# Designing a minibinder for a bacterial HutD-family protein

Target, a bacterial HutD-family protein: MMEMRILKNKNYQRSNWRNGLGFTDQIAIHPPASDLRRGDFLWRLSSARIEKASPFSTFPEHDRVLIILEGSGVRIVHQFSPGEVEITDVLPLEPYEFPGDVPTDCVLLGARFVCGFSGLRGAIFRNSPKRFSTCRFDDAPWF

Starting binder: MSDDARGAEFVIDVDLPSGQHTDPDSPELLRRARASLRSYAGDDTLSPDVALALAALFRRSRRRR

Backbone model:
Amino acid sequence: MMEMRILKNKNYQRSNWRNGLGFTDQIAIHPPASDLRRGDFLWRLSSARIEKASPFSTFPEHDRVLIILEGSGVRIVHQFSPGEVEITDVLPLEPYEFPGDVPTDCVLLGARFVCGFSGLRGAIFRNSPKRFSTCRFDDAPWF
Amino acid sequence: MSDDARGAEFVIDVDLPSGQHTDPDSPELLRRARASLRSYAGDDTLSPDVALALAALFRRSRRRR
Repeated sequence: MMEMRILKNKNYQRSNWRNGLGFTDQIAIHPPASDLRRGDFLWRLSSARIEKASPFSTFPEHDRVLIILEGSGVRIVHQFSPGEVEITDVLPLEPYEFPGDVPTDCVLLGARFVCGFSGLRGAIFRNSPKRFSTCRFDDAPWF
Repeated sequence: MSDDARGAEFVIDVDLPSGQHTDPDSPELLRRARASLRSYAGDDTLSPDVALALAALFRRSRRRR
């Protein structure tokens, strides 16, 4: 028999991000006795509201799937290694899977700064990569 | 009222075992995780947002780096 725990929205566990910019609601975690910090879960489902350009936490040994339900979408920036940066746009209802152990940032496509930089990947890193300064363990909320 | 569509993104995130894990059991763990999550997605008491996200997930769009 499969042992599942279904939570309603008002019963979600909420975690504030360490950078103070938001929170993540844990919707479900399986098995129910497993824990995010121990990392002994088989799968985990969560939600968040992203209001600003933000780094994602890294999750070693996990992959993540991002599904945007509301908004205009995000531009995802992956830093696989020095000089290996991949940029892709993720639109609503377009599941996007990526490795959780790669430093990743997002920029909101609905933001005022989107014009002029669409399709120009180098513009995001013109001065210095934000990835290096914002993807350290100090600002890594478990998003 | 402010323009929520311009100023925020509401997202669902799913964490799964990595396909790149060095553990030789990783492919089986991923299969188990997907099967378990699909069973969870079949519950008709899920919130509309969760149901929508999981339906999109299982429609076959996958992208890995």

Every structure and effect described here was computed, and none was measured.

## The binder's strand

The first candidate, Phe10Met + Asp15Val, left predicted binding about unchanged. Met10 traded the target's Ser47 and Leu69 for Ala48 and Arg49, while Val15 gave up salt bridges to target Arg44 and Arg64. Both kept their backbone hydrogen bonds, which may explain the tolerance. The starting design remained the incumbent.

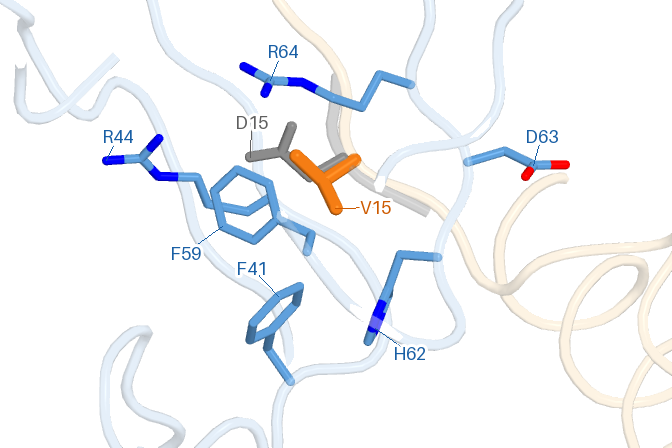
Asp15Val, with the old side chain in gray, the new one in orange and target residues, including Arg44, Phe59 and Arg64, in blue. In every panel, a dashed line is a polar contact in that particular model; the description keeps to bonds found in a majority of the models.

Gly7Ala + Ile12Asn was far less likely to bind, by the model, which found no reliable placement for it. Gly7 had only grazed the target, whereas Ile12 had rested against target Ser47 and Leu69. A polar amide plausibly suited that greasy site poorly, though neither mutation was tested alone.

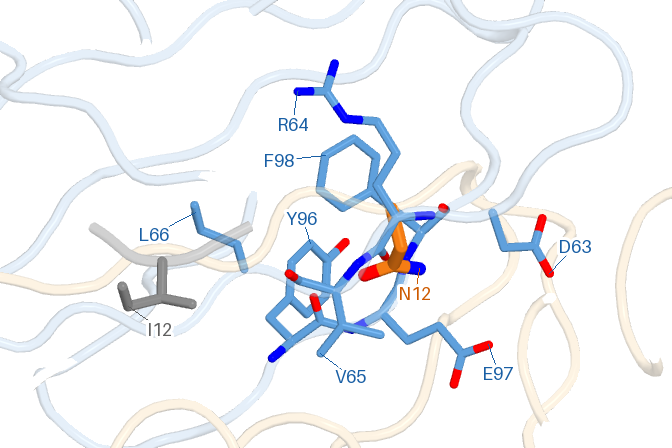
Ile12Asn, overlaid on the earlier design's pose, with target Val65, Leu66 and Phe98.

Glu9His + Ile12Met was predicted to impair binding. His9 kept the glutamate's contacts, including those with target Gly71 through Val74. Met12 reached further, to target Ile27 and Leu45, but binder Val11 lost its side-chain contact with target Ala48. Giving up isoleucine's strand-favoring branched shape may have mattered.

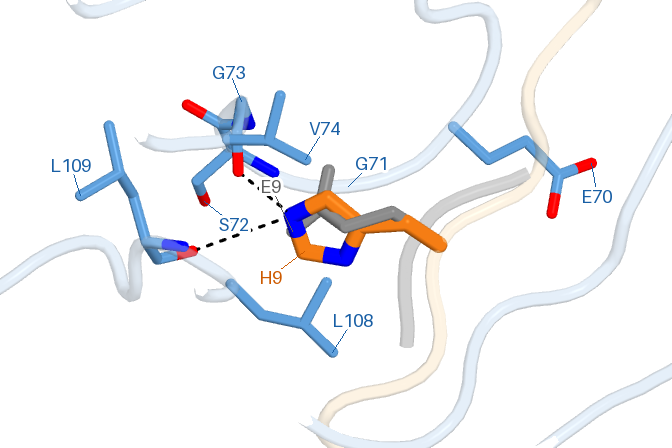
Glu9His beside target Gly71, Ser72, Gly73, Val74 and Leu108.

With Val14Gly + Gly19Asp, the modelled interface deteriorated severely, leaving no trustworthy pose. The backbones of Val14 and Gly19 had hydrogen-bonded to target Val65 and Asp63, respectively. Glycine could have loosened the strand, and the new aspartate could have repelled that acidic neighbor.

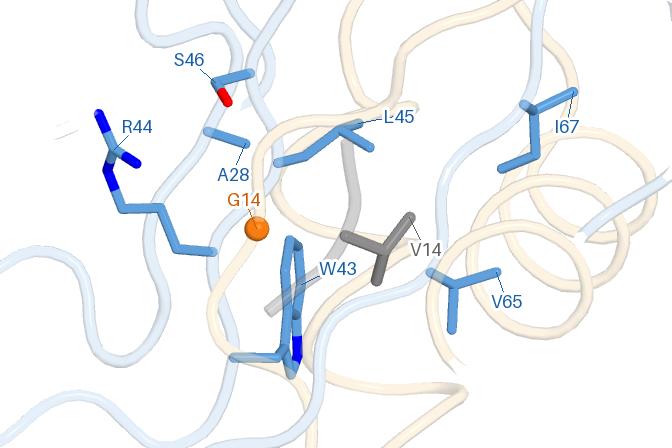
Val14Gly, superimposed on the earlier design's pose, with target Leu45, Val65 and Ile67.

Asp13Met + Ser47Asp was predicted to boost binding. Position 13 kept its backbone bond to target Ser46 and exchanged a salt bridge with target Arg64 for packing against that residue, Phe56, Leu66 and Phe98. Such largely hydrophobic surroundings probably suited methionine better. Asp47 also hydrogen-bonded to target Tyr12, which serine had merely brushed, so either mutation could have contributed. This candidate became the incumbent.

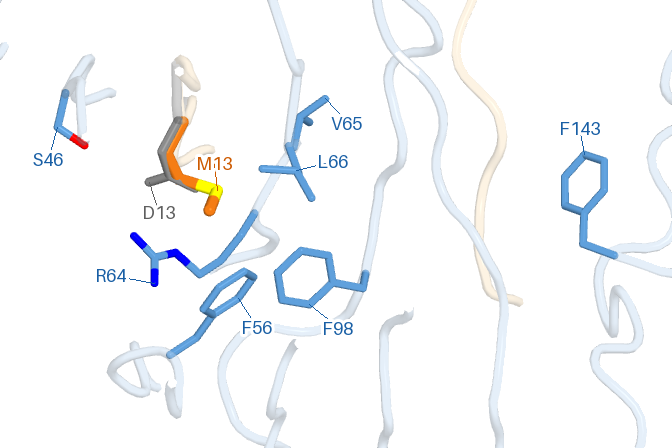
Asp13Met among target Phe56, Arg64, Leu66 and Phe98.

## The helices and the binder's tail

Ala33Asn + Arg63Met was predicted to diminish binding. Asn33, in the first helix, stayed against target Leu42 and added a hydrogen bond to its backbone. Met63 lost the arginine's salt bridges to target Asp63 and Glu97 and found no stable partner. That loss, or the cost of burying a polar group at 33, might have been responsible.

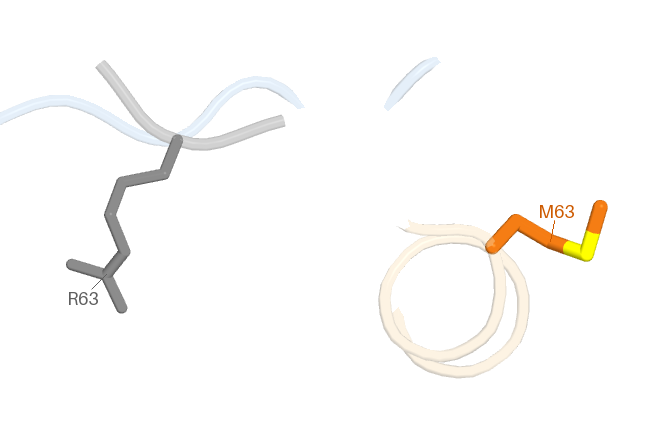
Arg63Met, with the old binder overlaid on the new pose and no target residue near enough to draw.

Arg62Thr + Arg64Trp made no appreciable difference to predicted binding. Binder Arg62 had formed a salt bridge with target Glu94, and binder Arg64 had paired with Glu86 and leaned on Phe80, Tyr96 and Phe98. Neither replacement held a lasting contact, suggesting that the tail's interactions had contributed little. The incumbent stayed.

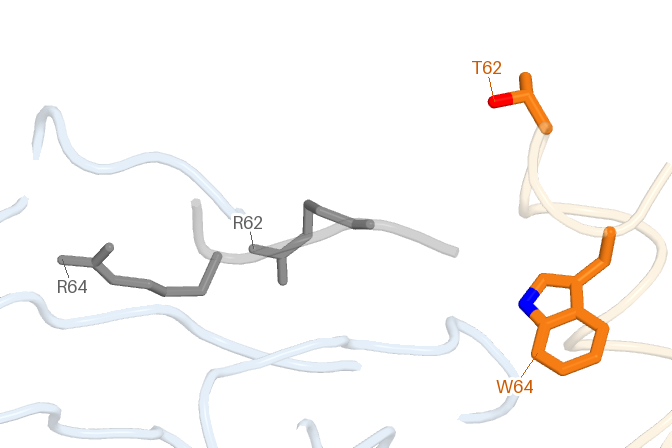
Arg62Thr + Arg64Trp, with the old binder placed on the new pose and no target residue within drawing range.

Ala53Tyr + Arg60Met was much less likely to bind, by the model, and could not be placed with confidence. Ala53, in the second helix, had sat against target Ile67, while Arg60 had scarcely reached target Pro95. The likelier problem was a large ring in a space fitted to a methyl group.

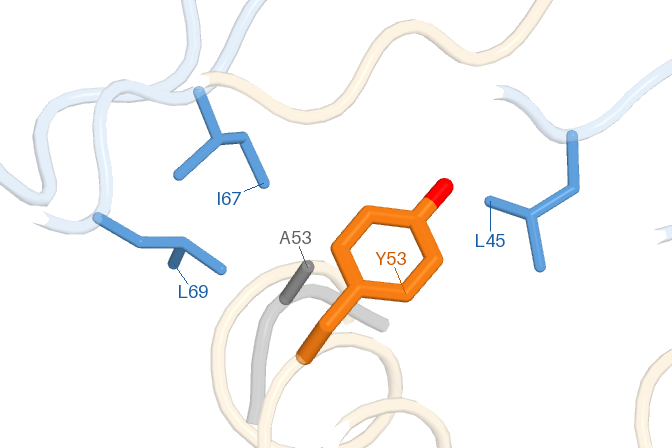
Ala53Tyr with target Leu45, Ile67 and Leu69.

The modelled interface deteriorated with Tyr40Val + Val50Met. Tyr40 had covered target Ala28, Trp43 and Leu45, but valine reached only Trp43. Met50 kept target Ile27 and added Leu45, apparently without making up for the missing ring.

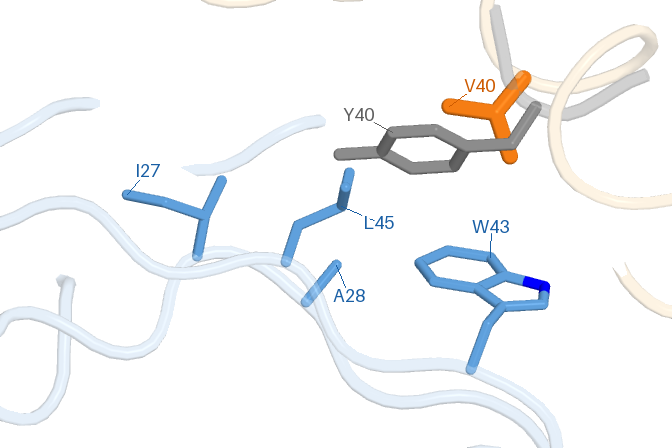
Tyr40Val facing target Ala28, Trp43 and Leu45.

Asp3Gln + Arg63Lys left the design about as likely to bind, by the model, and was not carried forward. Position 3 had no persistent target contact in either form. Lys63 preserved the salt bridge to target Glu97, and losing the one to target Asp63 seemed to matter little.

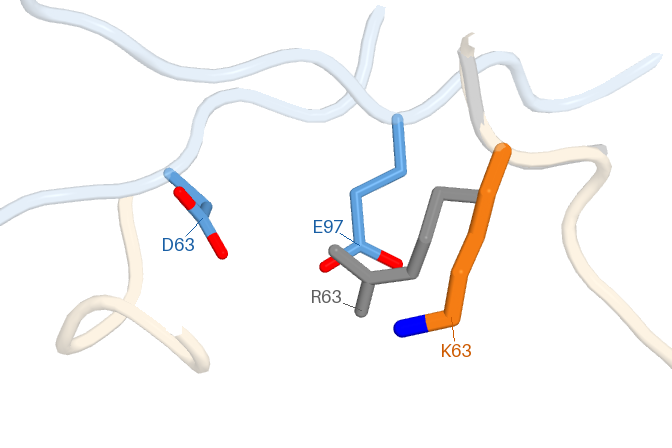
Arg63Lys with target Asp63 and Glu97.

## The strand's ends and the neighboring helices

Pro17Gly + Arg63Gly was predicted to improve binding. Pro17 had touched target Leu42, but proline has no backbone NH to donate. Gly17 formed a backbone hydrogen bond with that leucine, and binder Ser18 gained bonds to the backbones of target Glu61 and His62. Gly63 lost the arginine's contacts altogether, so better strand pairing was the more plausible source of the gain. It also suggested that lost salt bridges alone had not explained the result for Ala33Asn + Arg63Met. This candidate took over as the incumbent.

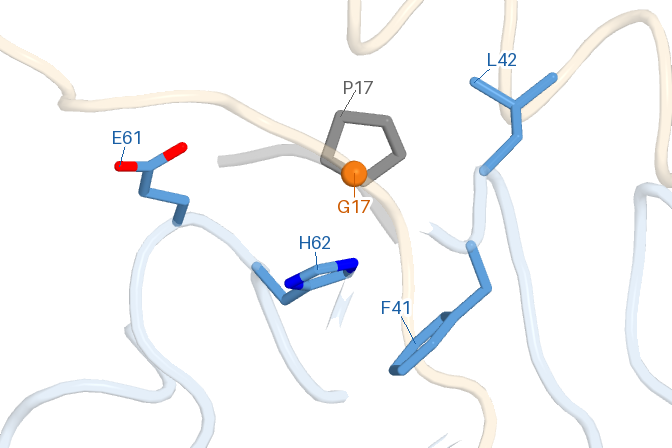
Pro17Gly near target Phe41, Leu42, Glu61 and His62.

Predicted binding held roughly steady with Arg6Pro + Tyr40Phe, and the incumbent was retained. Pro6 dropped a marginal contact with target Glu51. Phe40 covered target Ala28, Trp43 and Leu45 just as tyrosine had, implying that the hydroxyl was dispensable.

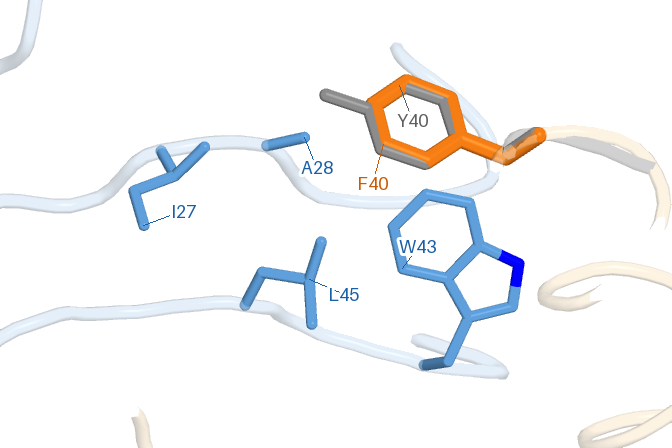
Tyr40Phe against target Ala28, Trp43 and Leu45.

Ala8Leu + Glu9Lys was predicted to impair binding. Leu8 settled against target Glu51, one of several residues that alanine had skimmed. Lys9 kept its backbone pairing with target Ile50, but hydrogen-bonded to the backbone of Leu109 instead of Ser72 and Gly73. Glutamate may have suited that target loop better, although histidine had kept those bonds and its candidate had also fallen behind.

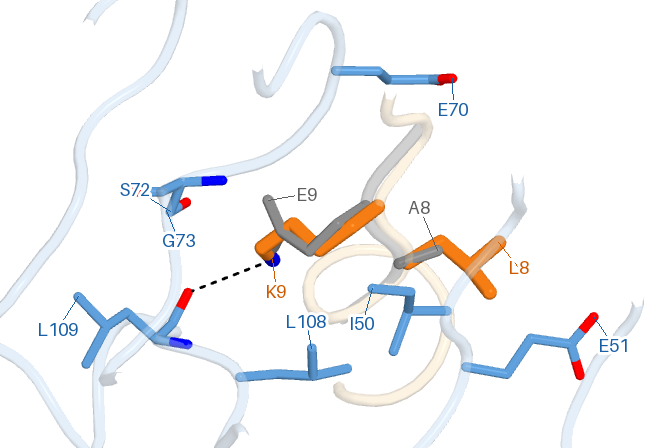
Ala8Leu + Glu9Lys with target Glu51, Ser72, Gly73 and Leu109.

Gln20Glu + Leu29Phe was predicted to diminish binding sharply. Gln20 had lain against target Glu61, and glutamate lost that contact, perhaps through repulsion between like charges. Phe29 pressed more fully on target Leu42 than leucine had, while binder Ser18 lost its hold on target His62. Either mutation could have disturbed this end of the strand.

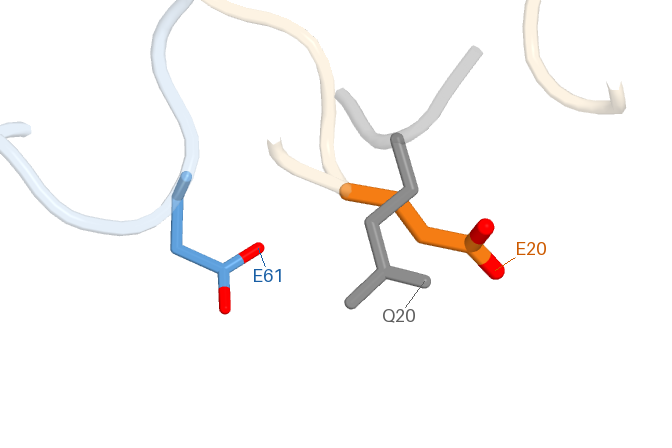
Gln20Glu beside target Glu61.

With Leu46Met + Ala53Val, the modelled interface deteriorated greatly and the binder shifted position. Residue 46 had no regular target contact before or after. Val53 touched target Leu45 as well as Ile67, but binder Met13 and Val14 lost their packing against target Val65. Together with the tyrosine result, this suggested that there was little room at 53.

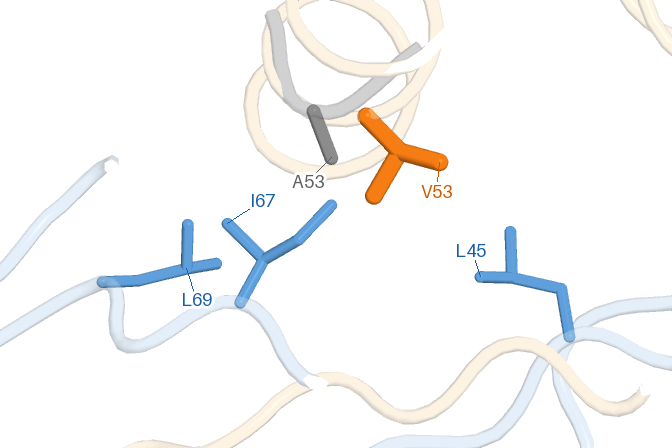
Ala53Val among target Leu45, Ile67 and Leu69.

Asp15Val + Leu57Ile was far less likely to bind, by the model. Val15 again lost the salt bridges to target Arg44 and Arg64. Ile57 lay more firmly against target Val65 and Pro95 than leucine had, while binder Met13 and Val14 lost their packing against Val65. Since Asp15Val had been tolerated earlier, crowding by the branched isoleucine was a reasonable suspect, though the surrounding sequence had also changed.

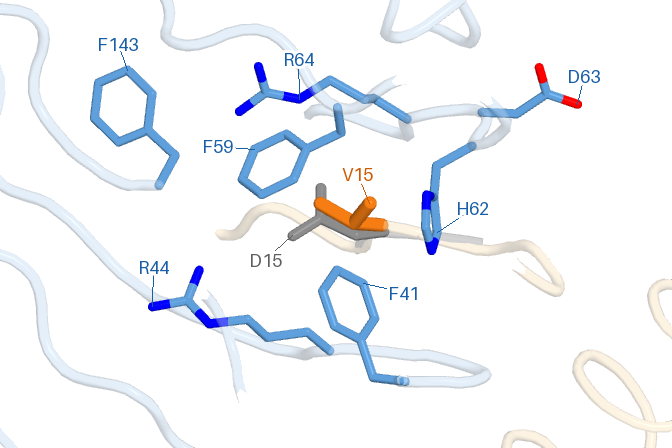
Asp15Val with target Phe41, Arg44, Phe59 and Arg64.

Leu29Glu + Tyr40Val was predicted to impair binding. Position 29 remained only lightly in touch with target Leu42. Val40 once more kept target Trp43 but lost Ala28 and Leu45, and binder Leu54 also lost target Leu45. This second setback with valine supported a need for an aromatic ring at 40.

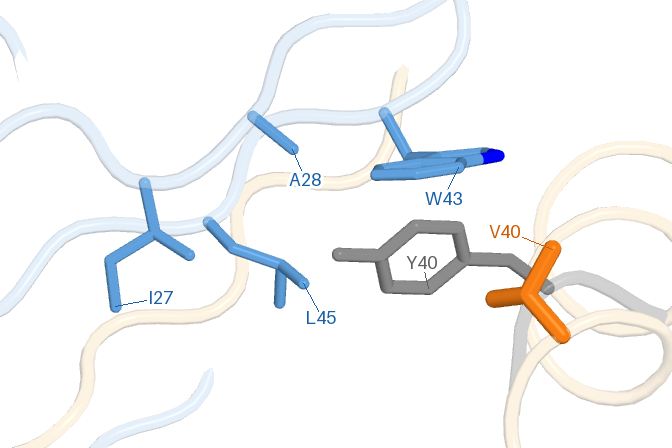
Tyr40Val with target Ile27, Ala28, Trp43 and Leu45.

## The whole interface

The best design carried Asp13Met + Pro17Gly + Ser47Asp + Arg63Gly. By the model, it was far more likely to bind than the starting design, and its interface was predicted with confidence.

Its sequence: MSDDARGAEFVIMVDLGSGQHTDPDSPELLRRARASLRSYAGDDTLDPDVALALAALFRRSRGRR

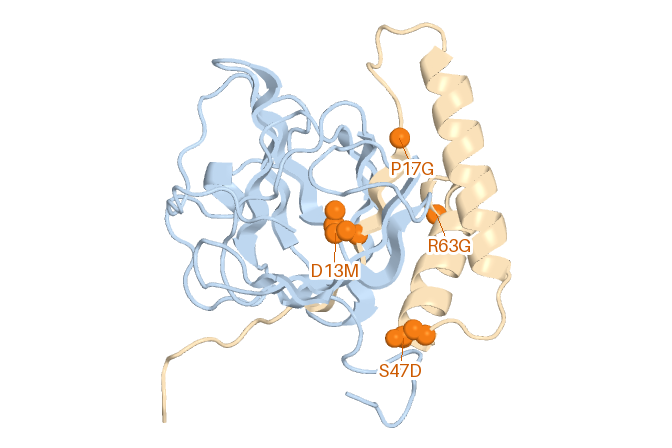
The final complex, with the target in pale blue, the binder in pale orange and side chains that differ from the start as orange spheres.

Because mutations came in pairs, the preferences at single positions were inferred. The predictions favored a binder strand, residues 9 to 17, hydrogen-bonded to the backbones of target Leu42 through Ile50 on one side and Asp63 through Glu70 on the other. Along it they favored glutamate at 9, branched hydrophobic residues at 12 and 14, and methionine at 13 against target Leu66 and Phe98. Glycine at 17 offered a backbone free to pair with target Leu42.

Beyond the strand, they favored an aromatic ring at binder position 40 over target Trp43 and Leu45, a small alanine at 53 against target Ile67, and leucine at 57. Aspartate at 47 supplied a hydrogen bond to target Tyr12, whereas the binder's arginines at 62 to 64 appeared dispensable.

The predictions argued against glycine or proline interrupting the middle of the pairing or capping it, specifically glycine at 14 and proline at 17, and against a polar residue at 12. They also discouraged acidic residues at 19 or 20, near target Asp63 and Glu61, and extra bulk at 53, where a better-filled contact came with a poorer fit along the strand.